Our target is UDP-4-amino-4,6-dideoxy-N-acetyl-beta-L-altrosamine N-acetyltransferase, an enzyme from Campylobacterales. The site spans a stretch of beta sheet and the neighboring helices and loops.

Here is the target sequence: MQILLLVRGGGQIIDAICLELENYVDLRECEHKEILKYRNDLRVKSNLYNQHEISFNEHFAFVESLKHNPNKQYFAIKFCSQIIGSVNFIFRNAKEVEFGFFANPNLKVGGIGRVLEQISLFYVFHILGAKRLCLEVFCSNKAVINLHKKFGFLSNGTKLVGNKEVLEMSLKR

We start from this 66-residue minibinder: MVEVRNLRVGGRSYVLVVEKEPNRVRVTSVLVEDDSDDDDEDERSLAGPFVRDALLLAAHERAKRR

Modelled complex:
Amino acid sequence: MQILLLVRGGGQIIDAICLELENYVDLRECEHKEILKYRNDLRVKSNLYNQHEISFNEHFAFVESLKHNPNKQYFAIKFCSQIIGSVNFIFRNAKEVEFGFFANPNLKVGGIGRVLEQISLFYVFHILGAKRLCLEVFCSNKAVINLHKKFGFLSNGTKLVGNKEVLEMSLKR
Amino acid sequence: MVEVRNLRVGGRSYVLVVEKEPNRVRVTSVLVEDDSDDDDEDERSLAGPFVRDALLLAAHERAKRR
Repeated sequence: MQILLLVRGGGQIIDAICLELENYVDLRECEHKEILKYRNDLRVKSNLYNQHEISFNEHFAFVESLKHNPNKQYFAIKFCSQIIGSVNFIFRNAKEVEFGFFANPNLKVGGIGRVLEQISLFYVFHILGAKRLCLEVFCSNKAVINLHKKFGFLSNGTKLVGNKEVLEMSLKR
Repeated sequence: MVEVRNLRVGGRSYVLVVEKEPNRVRVTSVLVEDDSDDDDEDERSLAGPFVRDALLLAAHERAKRR
């Protein structure tokens, strides 16, 4: 059934957009290289726990491990076939999920973080049916903390990871 | 597997078409009615901000991260 056929019964189409979550295990090699390039960009990795540059062999071994680990899902987020970022989920159990994301650092369009968060909430709460979404963010990352607050995430406290202060946040359904 | 949802958020009506496959989820958001004359969408909405932010991506050349 074409999308246009499904919609036209109710009126005219003003606008349409398509977003995809594509699992790392099904990405092509060129797409893996693209994702890894973004992950290793200083603008991205400086906000992540592991700031060591990740080799392609390390990345590929990690992706192979995902094929046998039902507790982790890593997605490329695509807009009209263009990779705009990456989102990952760690399942603590059937109802509680931890997530993180990074945007393609080369995009000059505002609001990519908002899109990545919105599709993550849709996936976790609507597609997976989870009850709680959790995250950890460096306290120094004020922009991302403010983004999470706008989506209703509440602070659950802080901890030290190495010598850096980390804020824990969560959102309940 | 295909799911179709009708949603109304902030004076805008959407049809969401969700295609779920083993390793891919595709979400097509179709704006079918826009009675809104301002920015009245809830940022926590599953449809509205998602659709508008994606349209802004098509219209803009600058990333804003702060």

The binder's third strand pairs with the target backbone between target I14 and L21, while its helix lies across target I17, L19 and I119. All the structures and effects we discuss come from computation, and none from experiment. Each mutant is made from the best design so far, which we call the parent.

We begin with V51M and L55I in the binder helix, and predicted affinity decreases sharply. Both original residues touch target I17, whereas the mutant cannot be reliably placed on the target. The new shapes may fit poorly, but we cannot separate their effects.

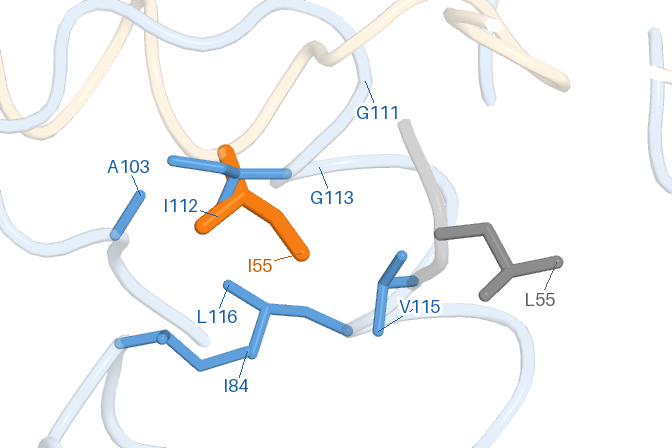
L55I is overlaid on the parent's pose near target I84, I112 and V115, with the old side chain gray, the new one orange and target residues blue. Here and below, any dashes link polar atoms that lie close in one sampled model; a bond that most other predictions lack is treated as absent in the text.

V27A, in the third strand, is predicted to weaken binding greatly. The valine makes a backbone hydrogen bond with target L19 and rests against target F122; with alanine, no dependable pose emerges. This parent seems to need the valine's bulk.

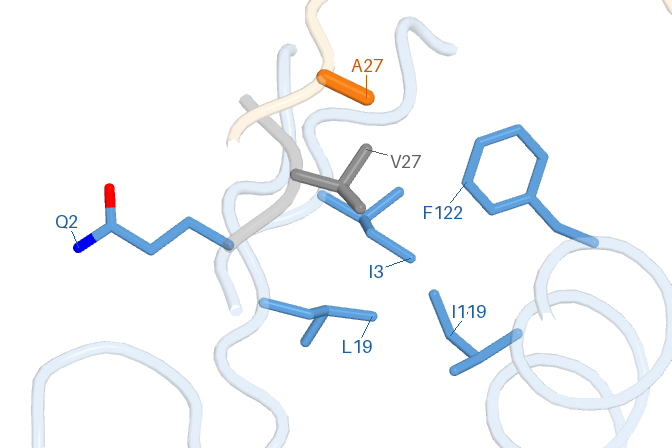
V27A is shown near target I3, L19 and F122.

Now take S29V in the third strand with A54L in the helix. Predicted affinity increases. Binder position 29 keeps its backbone bond to target I17, while leucine 54 reaches target L19 and F79, plausibly filling hydrophobic space that alanine leaves open. The pose shifts, and binder V27 trades its packing on target F122 for L19. Both changes carry forward.

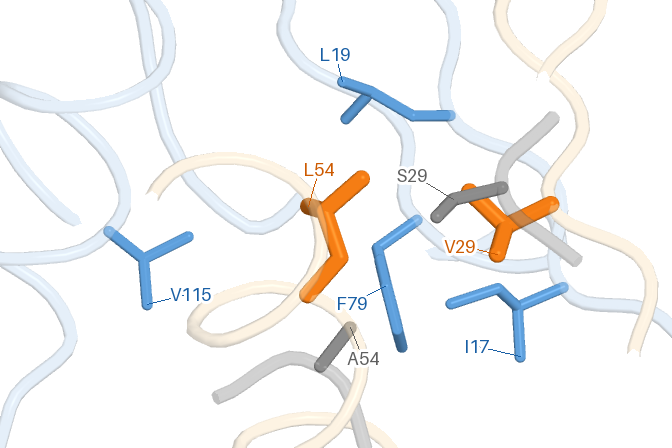
S29V and A54L appear with target I17, L19, F79 and V115.

The strand changes E3R, R24A, R26H and E33F are together expected to hurt badly. Binder position 3 loses its hydrogen bond to target H126, and position 26 its salt bridge to target E20. Position 24 remains marginal, and phenylalanine 33's new contact with target I14 apparently cannot compensate.

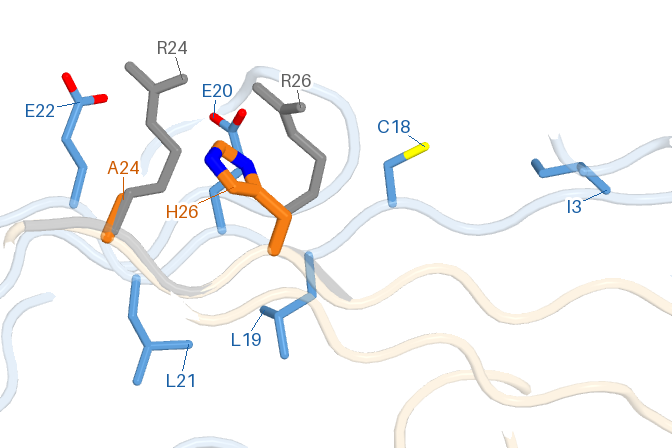
R26H and R24A are shown beside target C18, E20 and L21.

In the helix, D53W with L57E is predicted to weaken binding. Tryptophan touches target F122 but gives up aspartate's salt bridge to target R114 and hydrogen bond to Q118. Glutamate loses leucine's contacts with target F79 and V115, a greasy surface probably ill suited to a charge. The pose also moves.

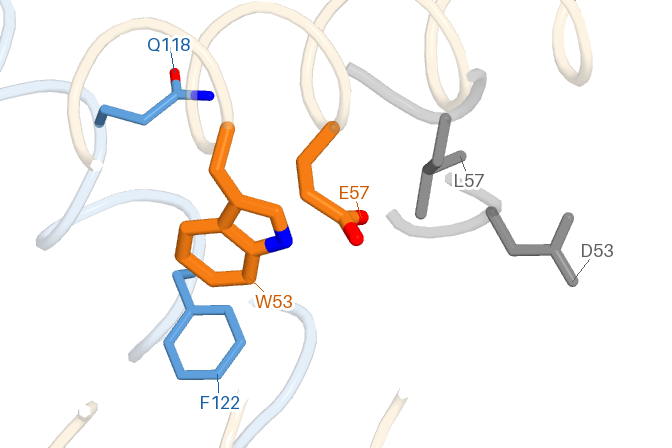
L57E and D53W appear with target Q118 and F122, the parent overlaid on the mutant's pose.

We return to V27A, now on the parent carrying S29V and A54L, and predicted affinity increases. Alanine keeps the backbone bond to target L19 but loses the side-chain packing there, so the local contacts do not explain the gain. Perhaps the shifted pose favors a smaller residue. The same change can thus have opposite effects in different backgrounds, and this time we keep it.

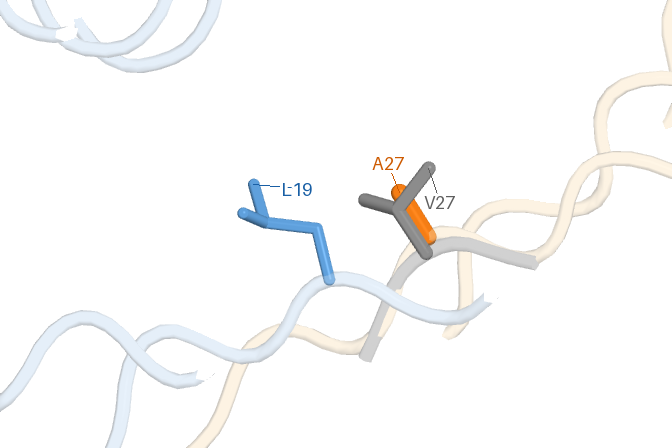
V27A is shown next to target L19.

Combining R12F and L31F in the strands with D53W and L57V in the helix decreases predicted affinity steeply. Binder position 12 has no stable contact either way, phenylalanine 31 gains backbone bonds to target I14 and D15, and valine 57 still touches target F79 and V115. Tryptophan again removes the salt bridge to target R114, making it a reasonable suspect.

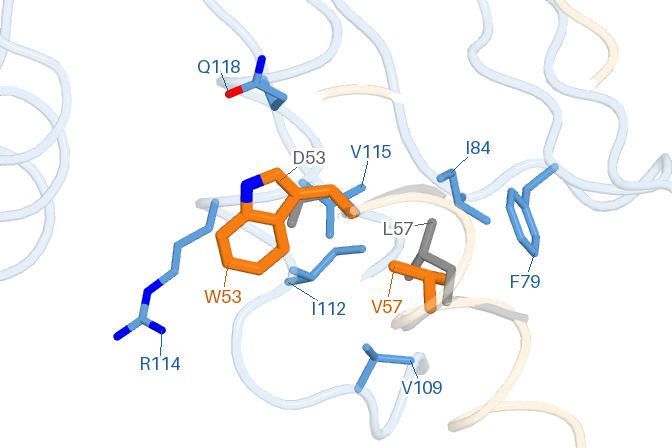
D53W and L57V appear with target F79, R114, V115 and Q118.

H60N, late in the helix, leaves predicted affinity about the same. Asparagine loses histidine's hydrogen bond to the backbone of target K108 but stays against V109, suggesting that bond is dispensable. The parent stays.

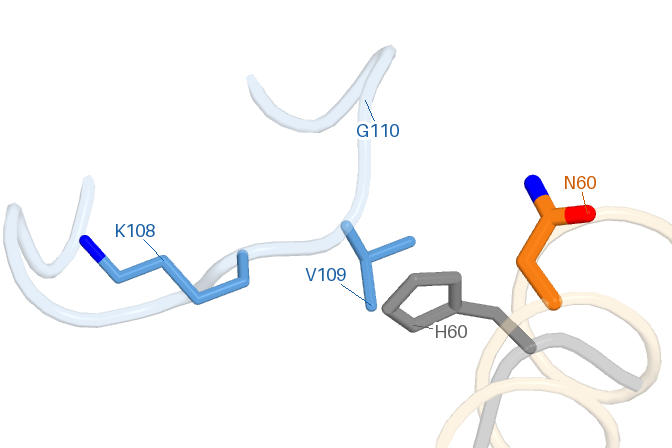
H60N is shown by target K108, V109 and G110.

Next come R26L and L31A in the third strand, with A47K and L57F in the helix. The set is expected to hurt severely, and it yields no trustworthy pose. In the parent, binder positions 31 and 47 only graze the target, and L57 touches target F79 and V115. Leucine 26 cannot preserve the salt bridge to target E20, which is one possible cause.

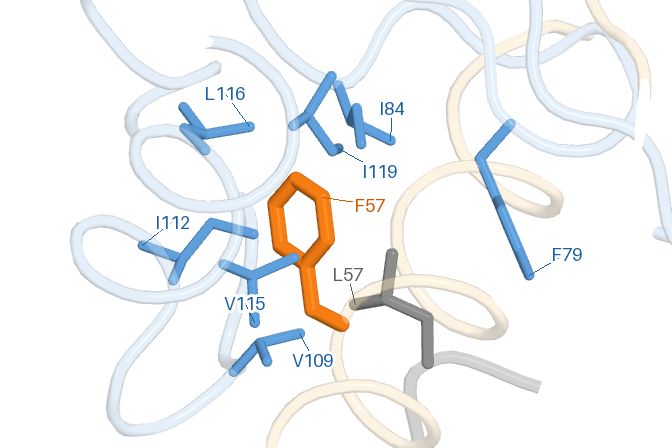
L57F is overlaid on the parent's pose near target F79, I84 and V115.

G10D in a loop, E33D in the third strand, and P49K and L57F in the helix are together predicted to strengthen binding. Phenylalanine keeps leucine's contacts with target F79 and V115 and extends to I84, V109 and I112, so its ring probably fills this hydrophobic pocket better. Aspartate 33 gains a backbone bond to target Q12, lengthening the strand pairing. Lysine 49 only brushes target Q118, where proline packs, and position 10 makes no lasting contact. No change is isolated here, and all four enter the parent.

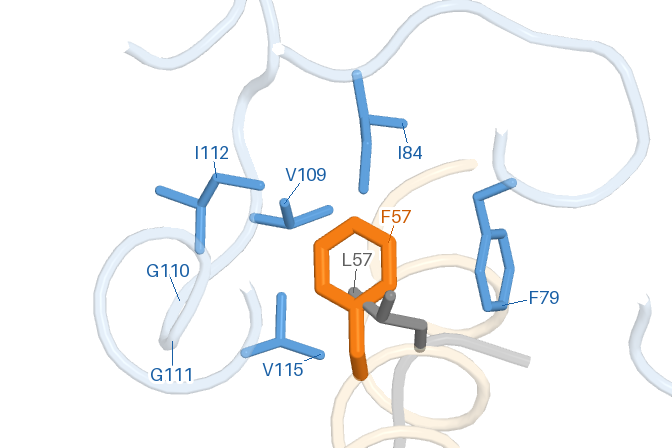
L57F is shown among target F79, I84, V109, I112 and V115.

With R24W, R26L and L31K in the third strand and A58G in the helix, predicted affinity decreases drastically. The binder's placement becomes uncertain, so we can only reason from the parent. There, binder R24 is peripheral, R26 pairs with target E20, L31 lies on target I14 and D15, and A58 meets target I17 and F79. Losing the salt bridge and packing could both matter, and glycine tends to destabilize helices.

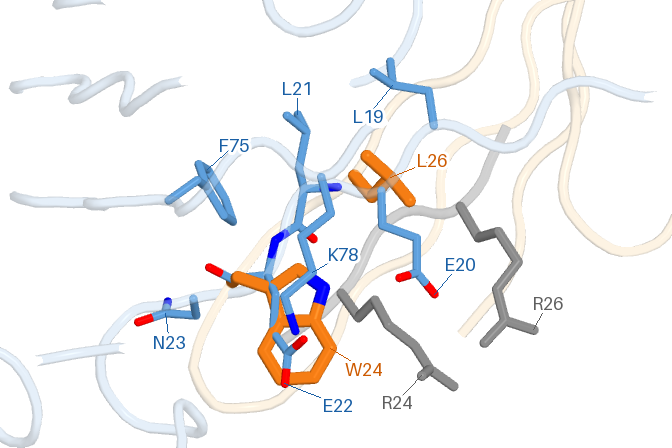
R26L and R24W are overlaid on the parent's pose near target E20, L21 and E22.

The helix changes L46E and H60R are expected to make little difference. Position 46 exchanges packing on target L121, F122, F125 and H126 for a salt bridge to target R173. Position 60 swaps a hydrogen bond to the backbone of target G110 for packing on V109 and G110. These trades may roughly balance, and neither is kept.

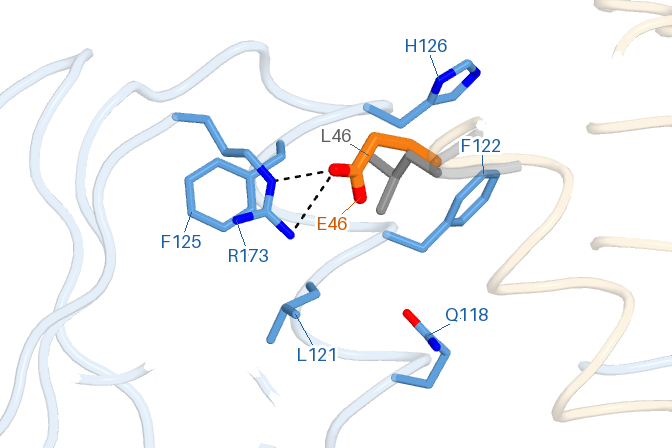
L46E appears with target L121, F122, F125, H126 and R173.

K64R, near the helix's end, has essentially no effect on predicted binding. Both long, positive side chains lie against target V109, and the parent retains lysine.

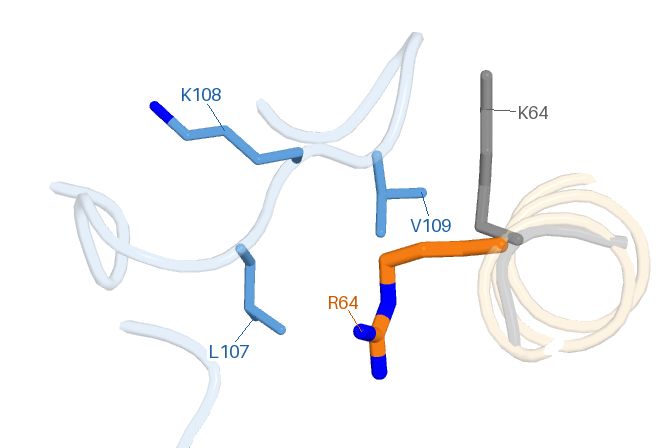
K64R is shown beside target L107, K108 and V109.

When L46E is paired with D53E, predicted affinity holds steady. Glutamate 46 again trades hydrophobic packing for a salt bridge to target R173. Glutamate 53 loses the hydrogen bond to target Q118 but preserves the bridge to R114, suggesting that charge matters more than length here. The parent is unchanged.

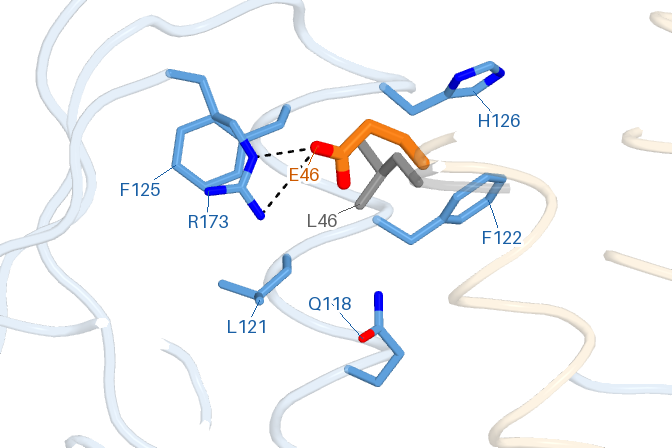
L46E is shown near target F122, F125 and R173.

A47P, in the helix, is predicted to be about neutral. Alanine scarcely reaches target F122, while proline contacts both F122 and H126. Binder R5 meanwhile loses its contact with target H126, perhaps offsetting the gain, and we stay with alanine.

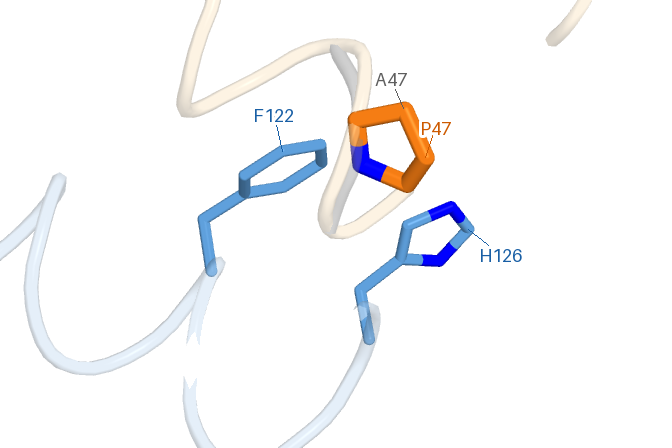
A47P appears beside target F122 and H126.

R26E in the third strand, together with K49I, F50L and L55F in the helix, is predicted to weaken binding substantially. Isoleucine 49 gains packing on target Q118, and phenylalanine 55 on target D15 and I17, while leucine 50 loses touch with target L19. Glutamate 26 puts a negative charge beside target E20, and turning attraction into repulsion probably contributes to the decline.

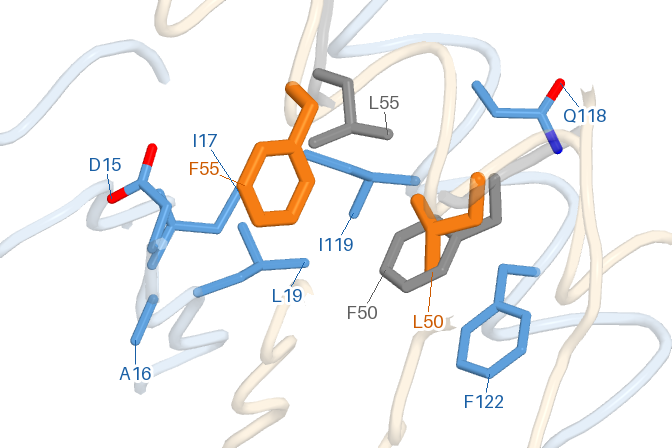
F50L and L55F are shown with target D15, I17, L19, I119 and F122.

For V30I, in the third strand, predicted affinity is practically unchanged. Isoleucine keeps valine's contacts with target I3 and I13 and adds V7, but the extra reach brings no clear benefit and is not adopted.

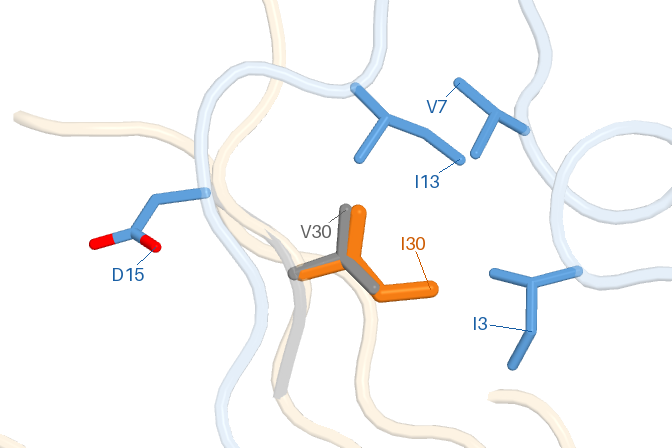
V30I appears among target I3, V7 and I13.

The best design therefore carries G10D, V27A, S29V, E33D, P49K, A54L and L57F. Its predicted affinity is far above that of the start, and its interface is modelled with confidence.

Here is its sequence: MVEVRNLRVDGRSYVLVVEKEPNRVRATVVLVDDDSDDDDEDERSLAGKFVRDLLLFAAHERAKRR

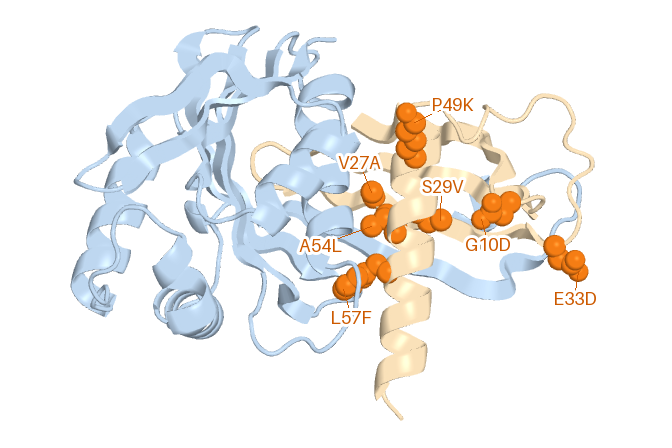
The final complex has the target in pale blue and the binder in pale orange, with side chains that differ from the start as orange spheres.

So what does this target want from a binder? The predictions favor a strand that pairs with the target backbone from Q12 to L21, with alanine at binder position 27, valine at 29, valine or isoleucine at 30 and aspartate at 33. That alanine is favored only once S29V and A54L are present. On the binder helix, they favor hydrophobic side chains: F50 and L54 against target L19 and I119, and F57 in the pocket around target F79 and V115.

They also favor complementary charges, with arginine at binder position 26 facing target E20 and an acidic residue at 53 facing target R114. Binder positions 46, 47, 60 and 64 tolerate the alternatives tried. The things to avoid, inferred from mutants with several changes at once, are replacing binder R26, putting tryptophan at 53, and bringing a negative charge to the hydrophobic pocket at 57.